The binder covers a largely hydrophobic stretch of loops and short strands on its target, reaching across to a helix near the C-terminus. That target is cysteine-rich DPF motif domain-containing protein 1 from Apocrita, possibly a single domain of it.

Target sequence: MENNKDDKRDVGGNFECSSCKLYEKFDYKGTKPPFARNILFLEDCYVMKDPFSLPNRGEVLVIGGDCSICNKQICSNCSIFYAKRFCNECLTNNVDKFPVQLITKIINTN

The starting design is a helical minibinder of 78 residues: NKYNKSERQMVKEILEEIELIMEIDPNTLSDDAKKELENMIEMLESGLVSEEVIQQLAKEFLEFMKENLPDIYDMPFQ

Backbone model:
Amino acid sequence: MENNKDDKRDVGGNFECSSCKLYEKFDYKGTKPPFARNILFLEDCYVMKDPFSLPNRGEVLVIGGDCSICNKQICSNCSIFYAKRFCNECLTNNVDKFPVQLITKIINTN
Amino acid sequence: NKYNKSERQMVKEILEEIELIMEIDPNTLSDDAKKELENMIEMLESGLVSEEVIQQLAKEFLEFMKENLPDIYDMPFQ
């Protein structure tokens, strides 16, 4: 009868990186996964349970997050976290808003 | 090492971000801000802080980033 507006955060989903097209199913999106309650992420992350971990002491596998500029899903390899997560495309399109050393680091690693 | 796996993961994430901040923009941080980061590094690397203290340090580090990297942290939507 009554819809809980938080139900979608308890249900996993499909992740697709907007850059490299990595496709994964995630178990949780947020900062405090219920299957690893002792973790607090610095941002909302798309996470999977680590299948080799005990339930209440387990690590999680972080797939990625959302780009803070374009809001698209982006995997950890196609983005950088510097206070917030930014995809490489948005960093290079907004170079004037970032320290030049950060931009240089991204160009040199790619 | 006295940290369990999830504590090590959280500590590693915080330490890597601190190191990146200090590498990328050392001249915009005040001496007090640098000392605050160095104290966080020392506490986290000790392996002696409880899970609850690690979570509190994560919250303090989020506030640190809001205060010391406002141009990045508060970047407006396009």

Every structure and binding outcome here comes from computer modelling, not measurement. Each variant is built on the template, the best design so far, and compared with it. Swaps are always in the binder.

Problem: Binder E7, in the first helix, makes no lasting contact with the target. What does E7→Q do?

Solution: Predicted affinity is essentially unchanged, and the template stays. Q7 only grazes target N38, so the position seems peripheral.

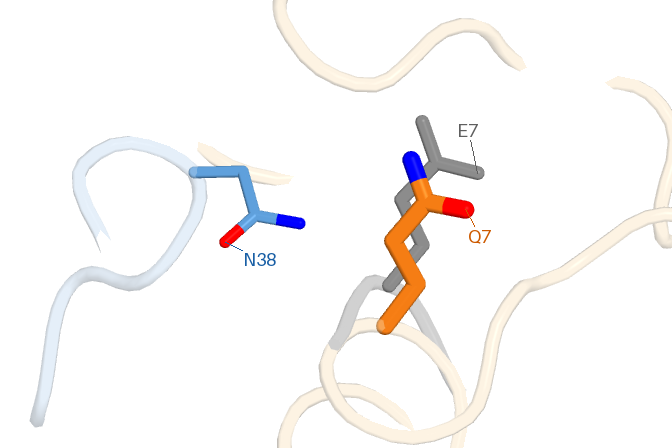
E7→Q beside target N38, with the old side chain gray, the new one orange and target residues blue. The close-ups each come from a single predicted structure, whose polar contacts are dashed; the description keeps to bonds found in a majority of the models.

Problem: Binder I24 rests against target Y82, P99, Q101 and L102, while L62 meets target L42 and L69 meets target Y82. How does I24→W fare with L62→V and L69→S?

Solution: The variant is predicted to bind far more weakly and is dropped. It has no reliable modelled placement. Crowding by tryptophan or lost leucine contacts could be responsible.

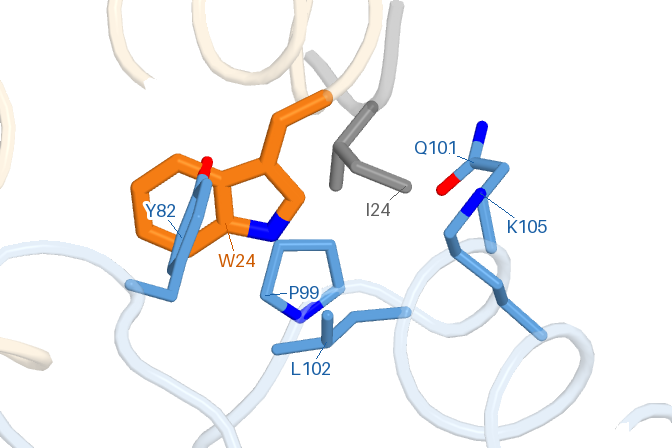
I24→W, laid onto the earlier design's pose, among target Y82, P99, Q101 and L102.

Problem: Binder E17, in the first helix, touches target F81 and hydrogen-bonds to the backbone of A83. What follows from E17→M?

Solution: Predicted affinity decreases sharply, so E17 stays. Methionine reaches target F81 and Y82 but loses the hydrogen bond. A long nonpolar chain may sit poorly against that polar backbone.

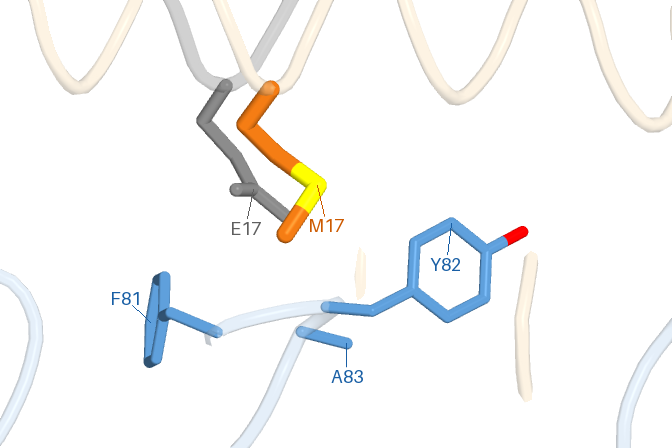
E17→M near target F81, Y82 and A83.

Problem: Binder A58, in the third helix, just brushes target L40 and L42. What about A58→V?

Solution: The swap is predicted to stabilize the complex and enters the template. Valine settles against target L40, probably filling space that alanine left open. Binder K5 also gains a salt bridge to target E59.

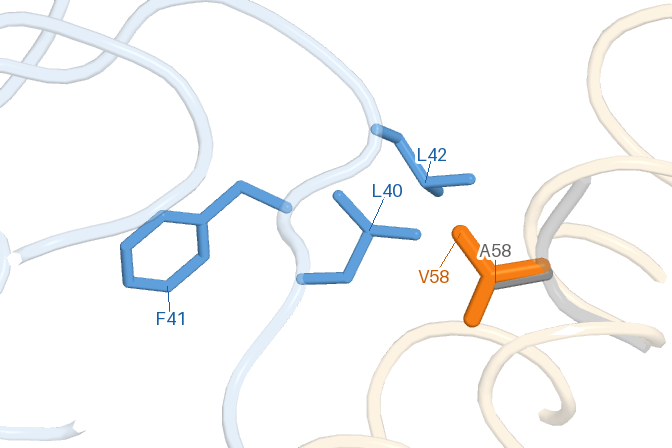
A58→V facing target L40, F41 and L42.

Problem: Binder L20, in the first helix, lies against target Y82 and K105. How does L20→W compare?

Solution: This variant is predicted to bind more weakly, and leucine remains. Tryptophan keeps those neighbours, reaches target L102 and hydrogen-bonds to the F81 backbone. However, binder M65 loses target F81, hinting that the large ring disturbs nearby packing.

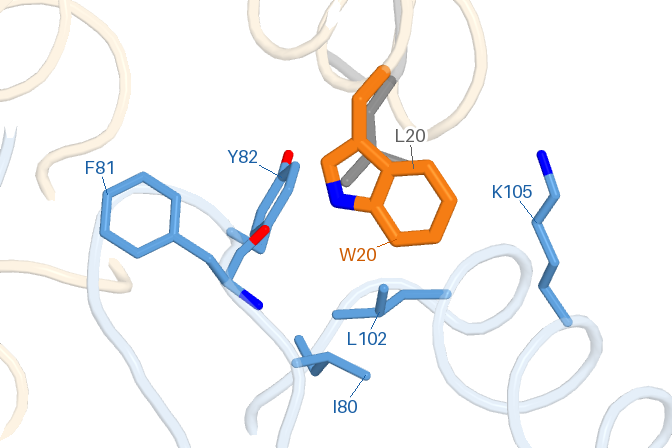
L20→W among target F81, Y82, L102 and K105.

Problem: Binder S6 hydrogen-bonds to target N38 and touches I39. Binder I24 sits by target Y82 and L102, and L69 by target A83. What comes of S6→K, I24→L and L69→D?

Solution: Together they are predicted to destabilize the complex severely, and none is kept. The binder cannot be placed with confidence. A charge at hydrophobic position 69 is one suspect, but no swap is isolated.

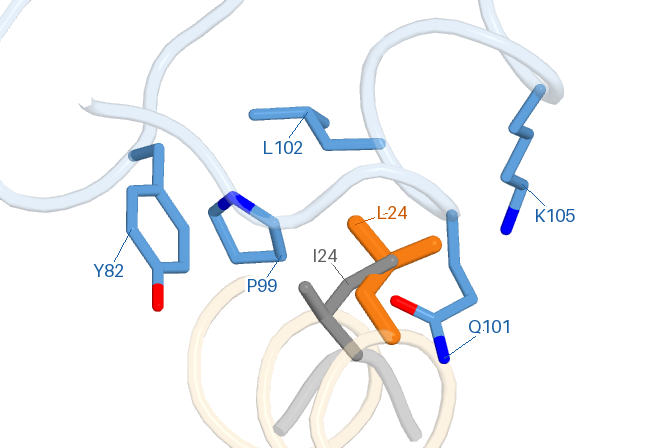
I24→L with target Y82, P99, Q101 and L102.

Problem: In the first helix, K5 forms a salt bridge with target E59, Q9 skims target F41 and V60, and I21 touches target Y82. What do K5→H, Q9→K and I21→M do?

Solution: Predicted affinity holds level, leaving the template as it is. H5 still touches target E59 without the salt bridge, K9 leans on target F41 and V60, and M21 keeps target Y82. Gains and losses may cancel.

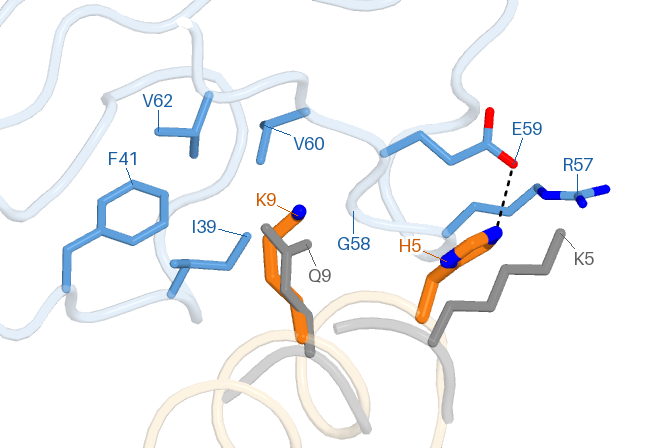
K5→H and Q9→K near target F41, E59 and V60.

Problem: Binder E51, in the third helix, lies against target N38. What happens with E51→F?

Solution: The variant is predicted to bind more tightly and becomes the template. F51 meets the same asparagine, perhaps covering its amide better with a flat ring. Contacts also shift between the binder's N-terminus and target R57 and E59, so the cause is uncertain.

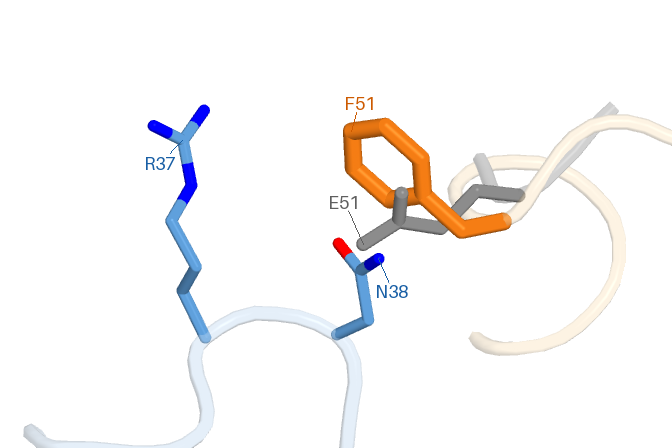
E51→F beside target R37 and N38.

Problem: Binder Q9 now has no persistent partner. Binder Y73, in the fourth helix, touches target A83 and K84 and hydrogen-bonds to both. How do Q9→V and Y73→W fare?

Solution: Predicted affinity increases, and both are carried forward. W73 loses the bond to target A83 but keeps the packing and its own backbone's bond to K84. V9 lightly touches target F41, and binder L20 and V58 gain target I80 and L42, respectively. Better hydrophobic packing is plausible, though neither swap can be credited alone.

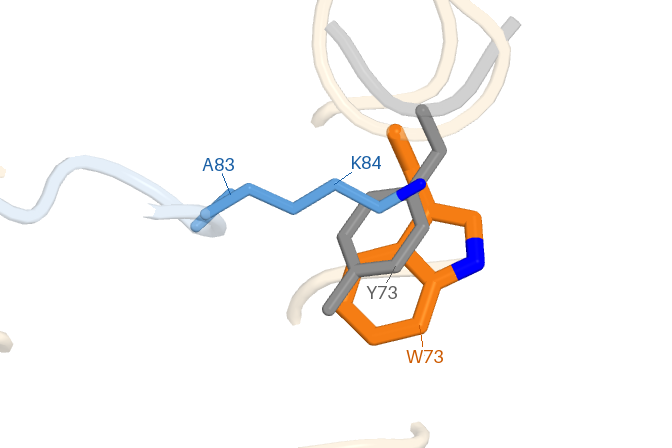
Y73→W against target A83 and K84.

Problem: Binder L20 contacts target I80, Y82 and K105, and binder K59 lies along target L40. What is the effect of L20→E with K59→R?

Solution: Predicted affinity falls steeply, and the pair is discarded. E20 forms a salt bridge with target K105 but gives up I80 and Y82, while R59 hardly reaches target L40. The ion pair probably cannot repay the lost hydrophobic contact.

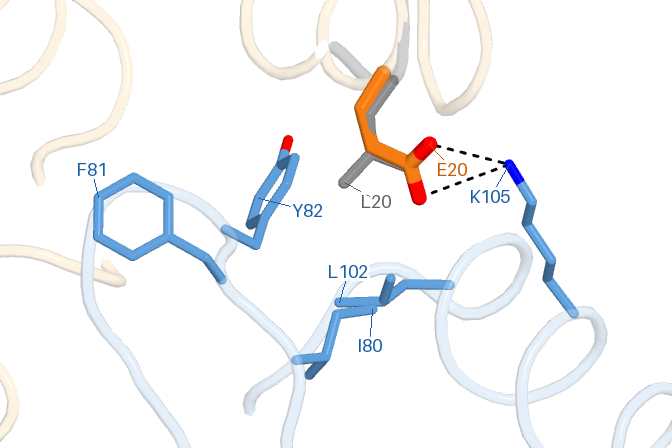
L20→E near target I80, Y82 and K105.

Problem: Binder E17 engages target F81 and A83, F61 touches target L42, and F77, in the tail, meets target S68 and I69. What about E17→I, F61→V and F77→Y?

Solution: Far weaker binding is predicted, so the template stands. No trustworthy arrangement emerges to explain why, although isoleucine at 17 may share methionine's difficulty.

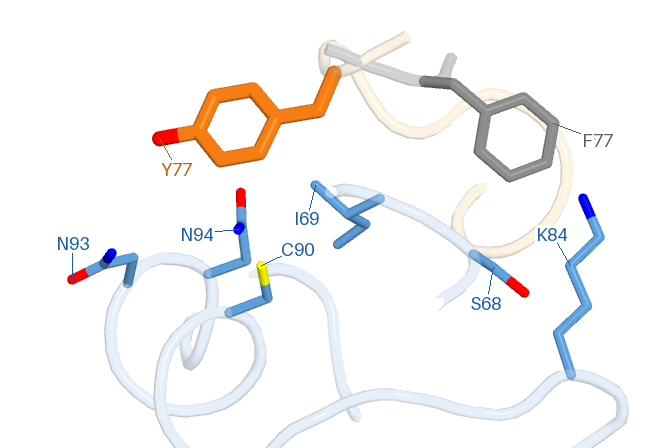
F77→Y near target S68 and I69.

Problem: Binder S6 now touches target I39 and hydrogen-bonds to the G58 backbone. What does S6→E do?

Solution: Predicted affinity scarcely moves, and the swap is not adopted. Glutamate lies along target A36, N38 and I39 and bonds to the N38 backbone, apparently trading one hydrogen bond for another.

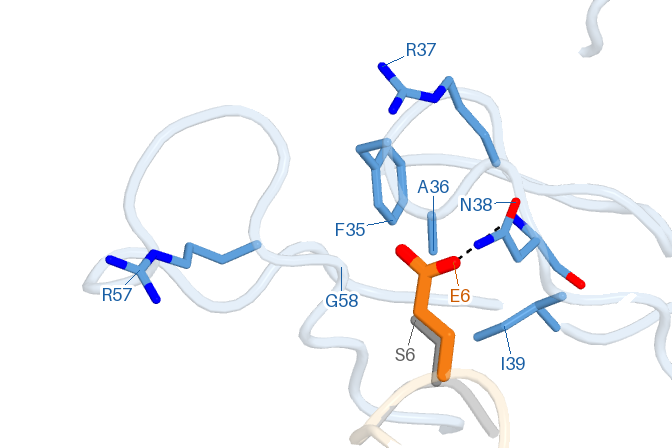
S6→E near target A36, N38, I39 and G58.

Problem: Binder E13, in the first helix, touches target L42, while the terminal Q78 has no regular partner. How do E13→F and Q78→V compare?

Solution: They are predicted to destabilize the complex and are left behind. F13 spreads over target L42, E43 and F81, and V78 stays unengaged. The added contacts do not explain the loss, though the ring may cover backbone groups that need polar partners.

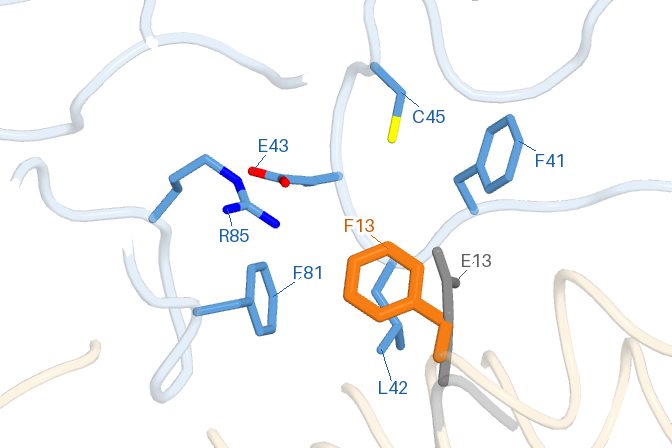
E13→F among target L42, E43 and F81.

Problem: With binder S6 by target I39 and G58, E13 by target L42 and Q78 free, what follows from S6→E, E13→Q and Q78→N?

Solution: Tighter binding is predicted, and all three join the template. Q13 hydrogen-bonds to the backbone of target L40 and L42 and touches F41, which suits an amide able to both donate and accept. E6 again bonds to target N38. Since S6→E alone made little difference and N78 stays unengaged, Q13 is the likeliest contributor, though it is not isolated.

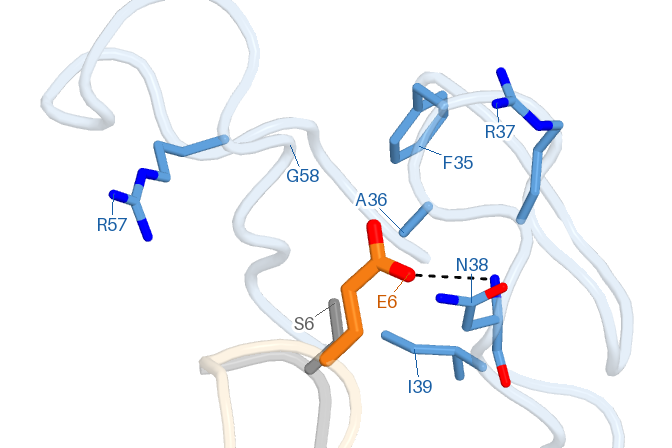
S6→E alongside target A36, N38 and I39.

Problem: Binder V11 makes no sustained target contact, E17 engages target F81 and A83, and I24 meets target Y82, P99, Q101 and L102. What do V11→A, E17→A and I24→V do?

Solution: Predicted affinity stays about the same, as does the template. A11 remains free, A17 keeps target F81 without the hydrogen bond, and V24 loses only target P99. That bond seems dispensable here, suggesting that methionine's problem at 17 involved its bulk or shape.

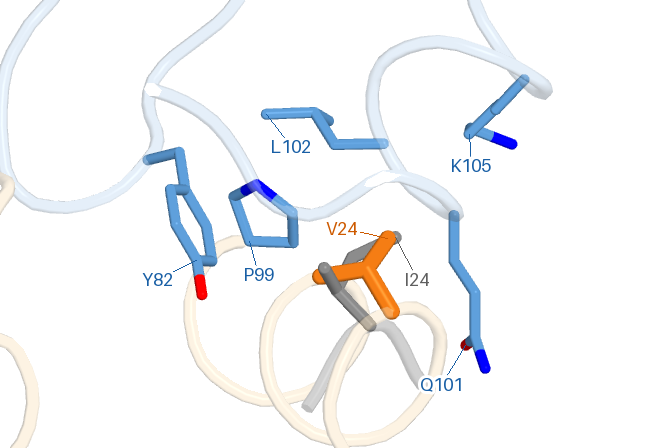
I24→V with target Y82, P99, Q101 and L102.

Problem: Binder K5 pairs with target E59, and F77 rests on target I69 and K97. What comes of K5→P with F77→N?

Solution: The predicted stability of the complex is little changed, and neither is kept. P5 touches target E59 without a salt bridge, and N77 only skims target S68 and I69. A new backbone hydrogen bond from binder N78 to target I69 may compensate.

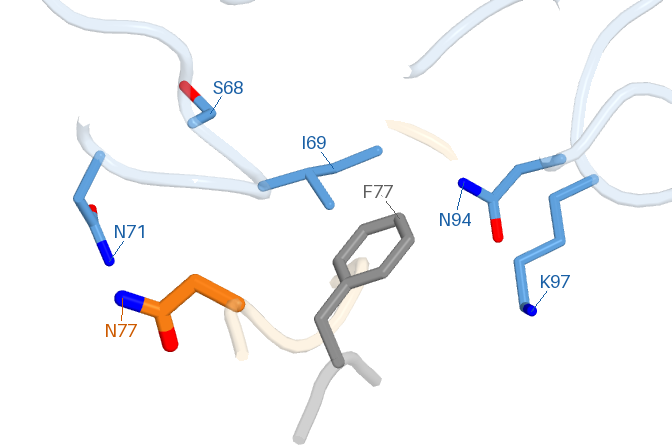
F77→N near target S68, I69 and K97.

The best design carries S6→E, Q9→V, E13→Q, E51→F, A58→V, Y73→W and Q78→N. It is predicted to bind far more tightly than the start, with a confidently modelled interface.

Final sequence: NKYNKEERVMVKQILEEIELIMEIDPNTLSDDAKKELENMIEMLESGLVSFEVIQQLVKEFLEFMKENLPDIWDMPFN

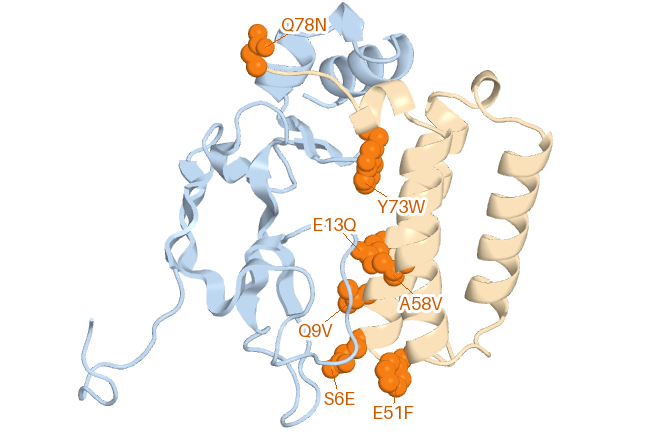
The whole final complex, with the target pale blue, the binder pale orange and side chains that differ from the start as orange spheres.

Along target N38 to L42, the predictions favor nonpolar cover from binder M10, V58, F61 and L62, a ring at 51, and amides at 13 and 55 to meet the backbone. Around target I80 to K84 and the nearby helix, they favor leucine at 20, a branched aliphatic residue at 24, and hydrophobic L69, I72 and W73, although several of these positions are never varied alone. Position 17 accommodates glutamate or, alongside other swaps, alanine, while edge positions 5, 6, 7 and 77 appear more forgiving.

The predictions argue against tryptophan at 20 and methionine at 17. Less certainly, they disfavor a charge at 20, isoleucine at 17, a ring at 13, and polar residues at 69 combined with changes at 24. Extra contacts appear useful only when the side chain's size and polarity match the surface beneath it.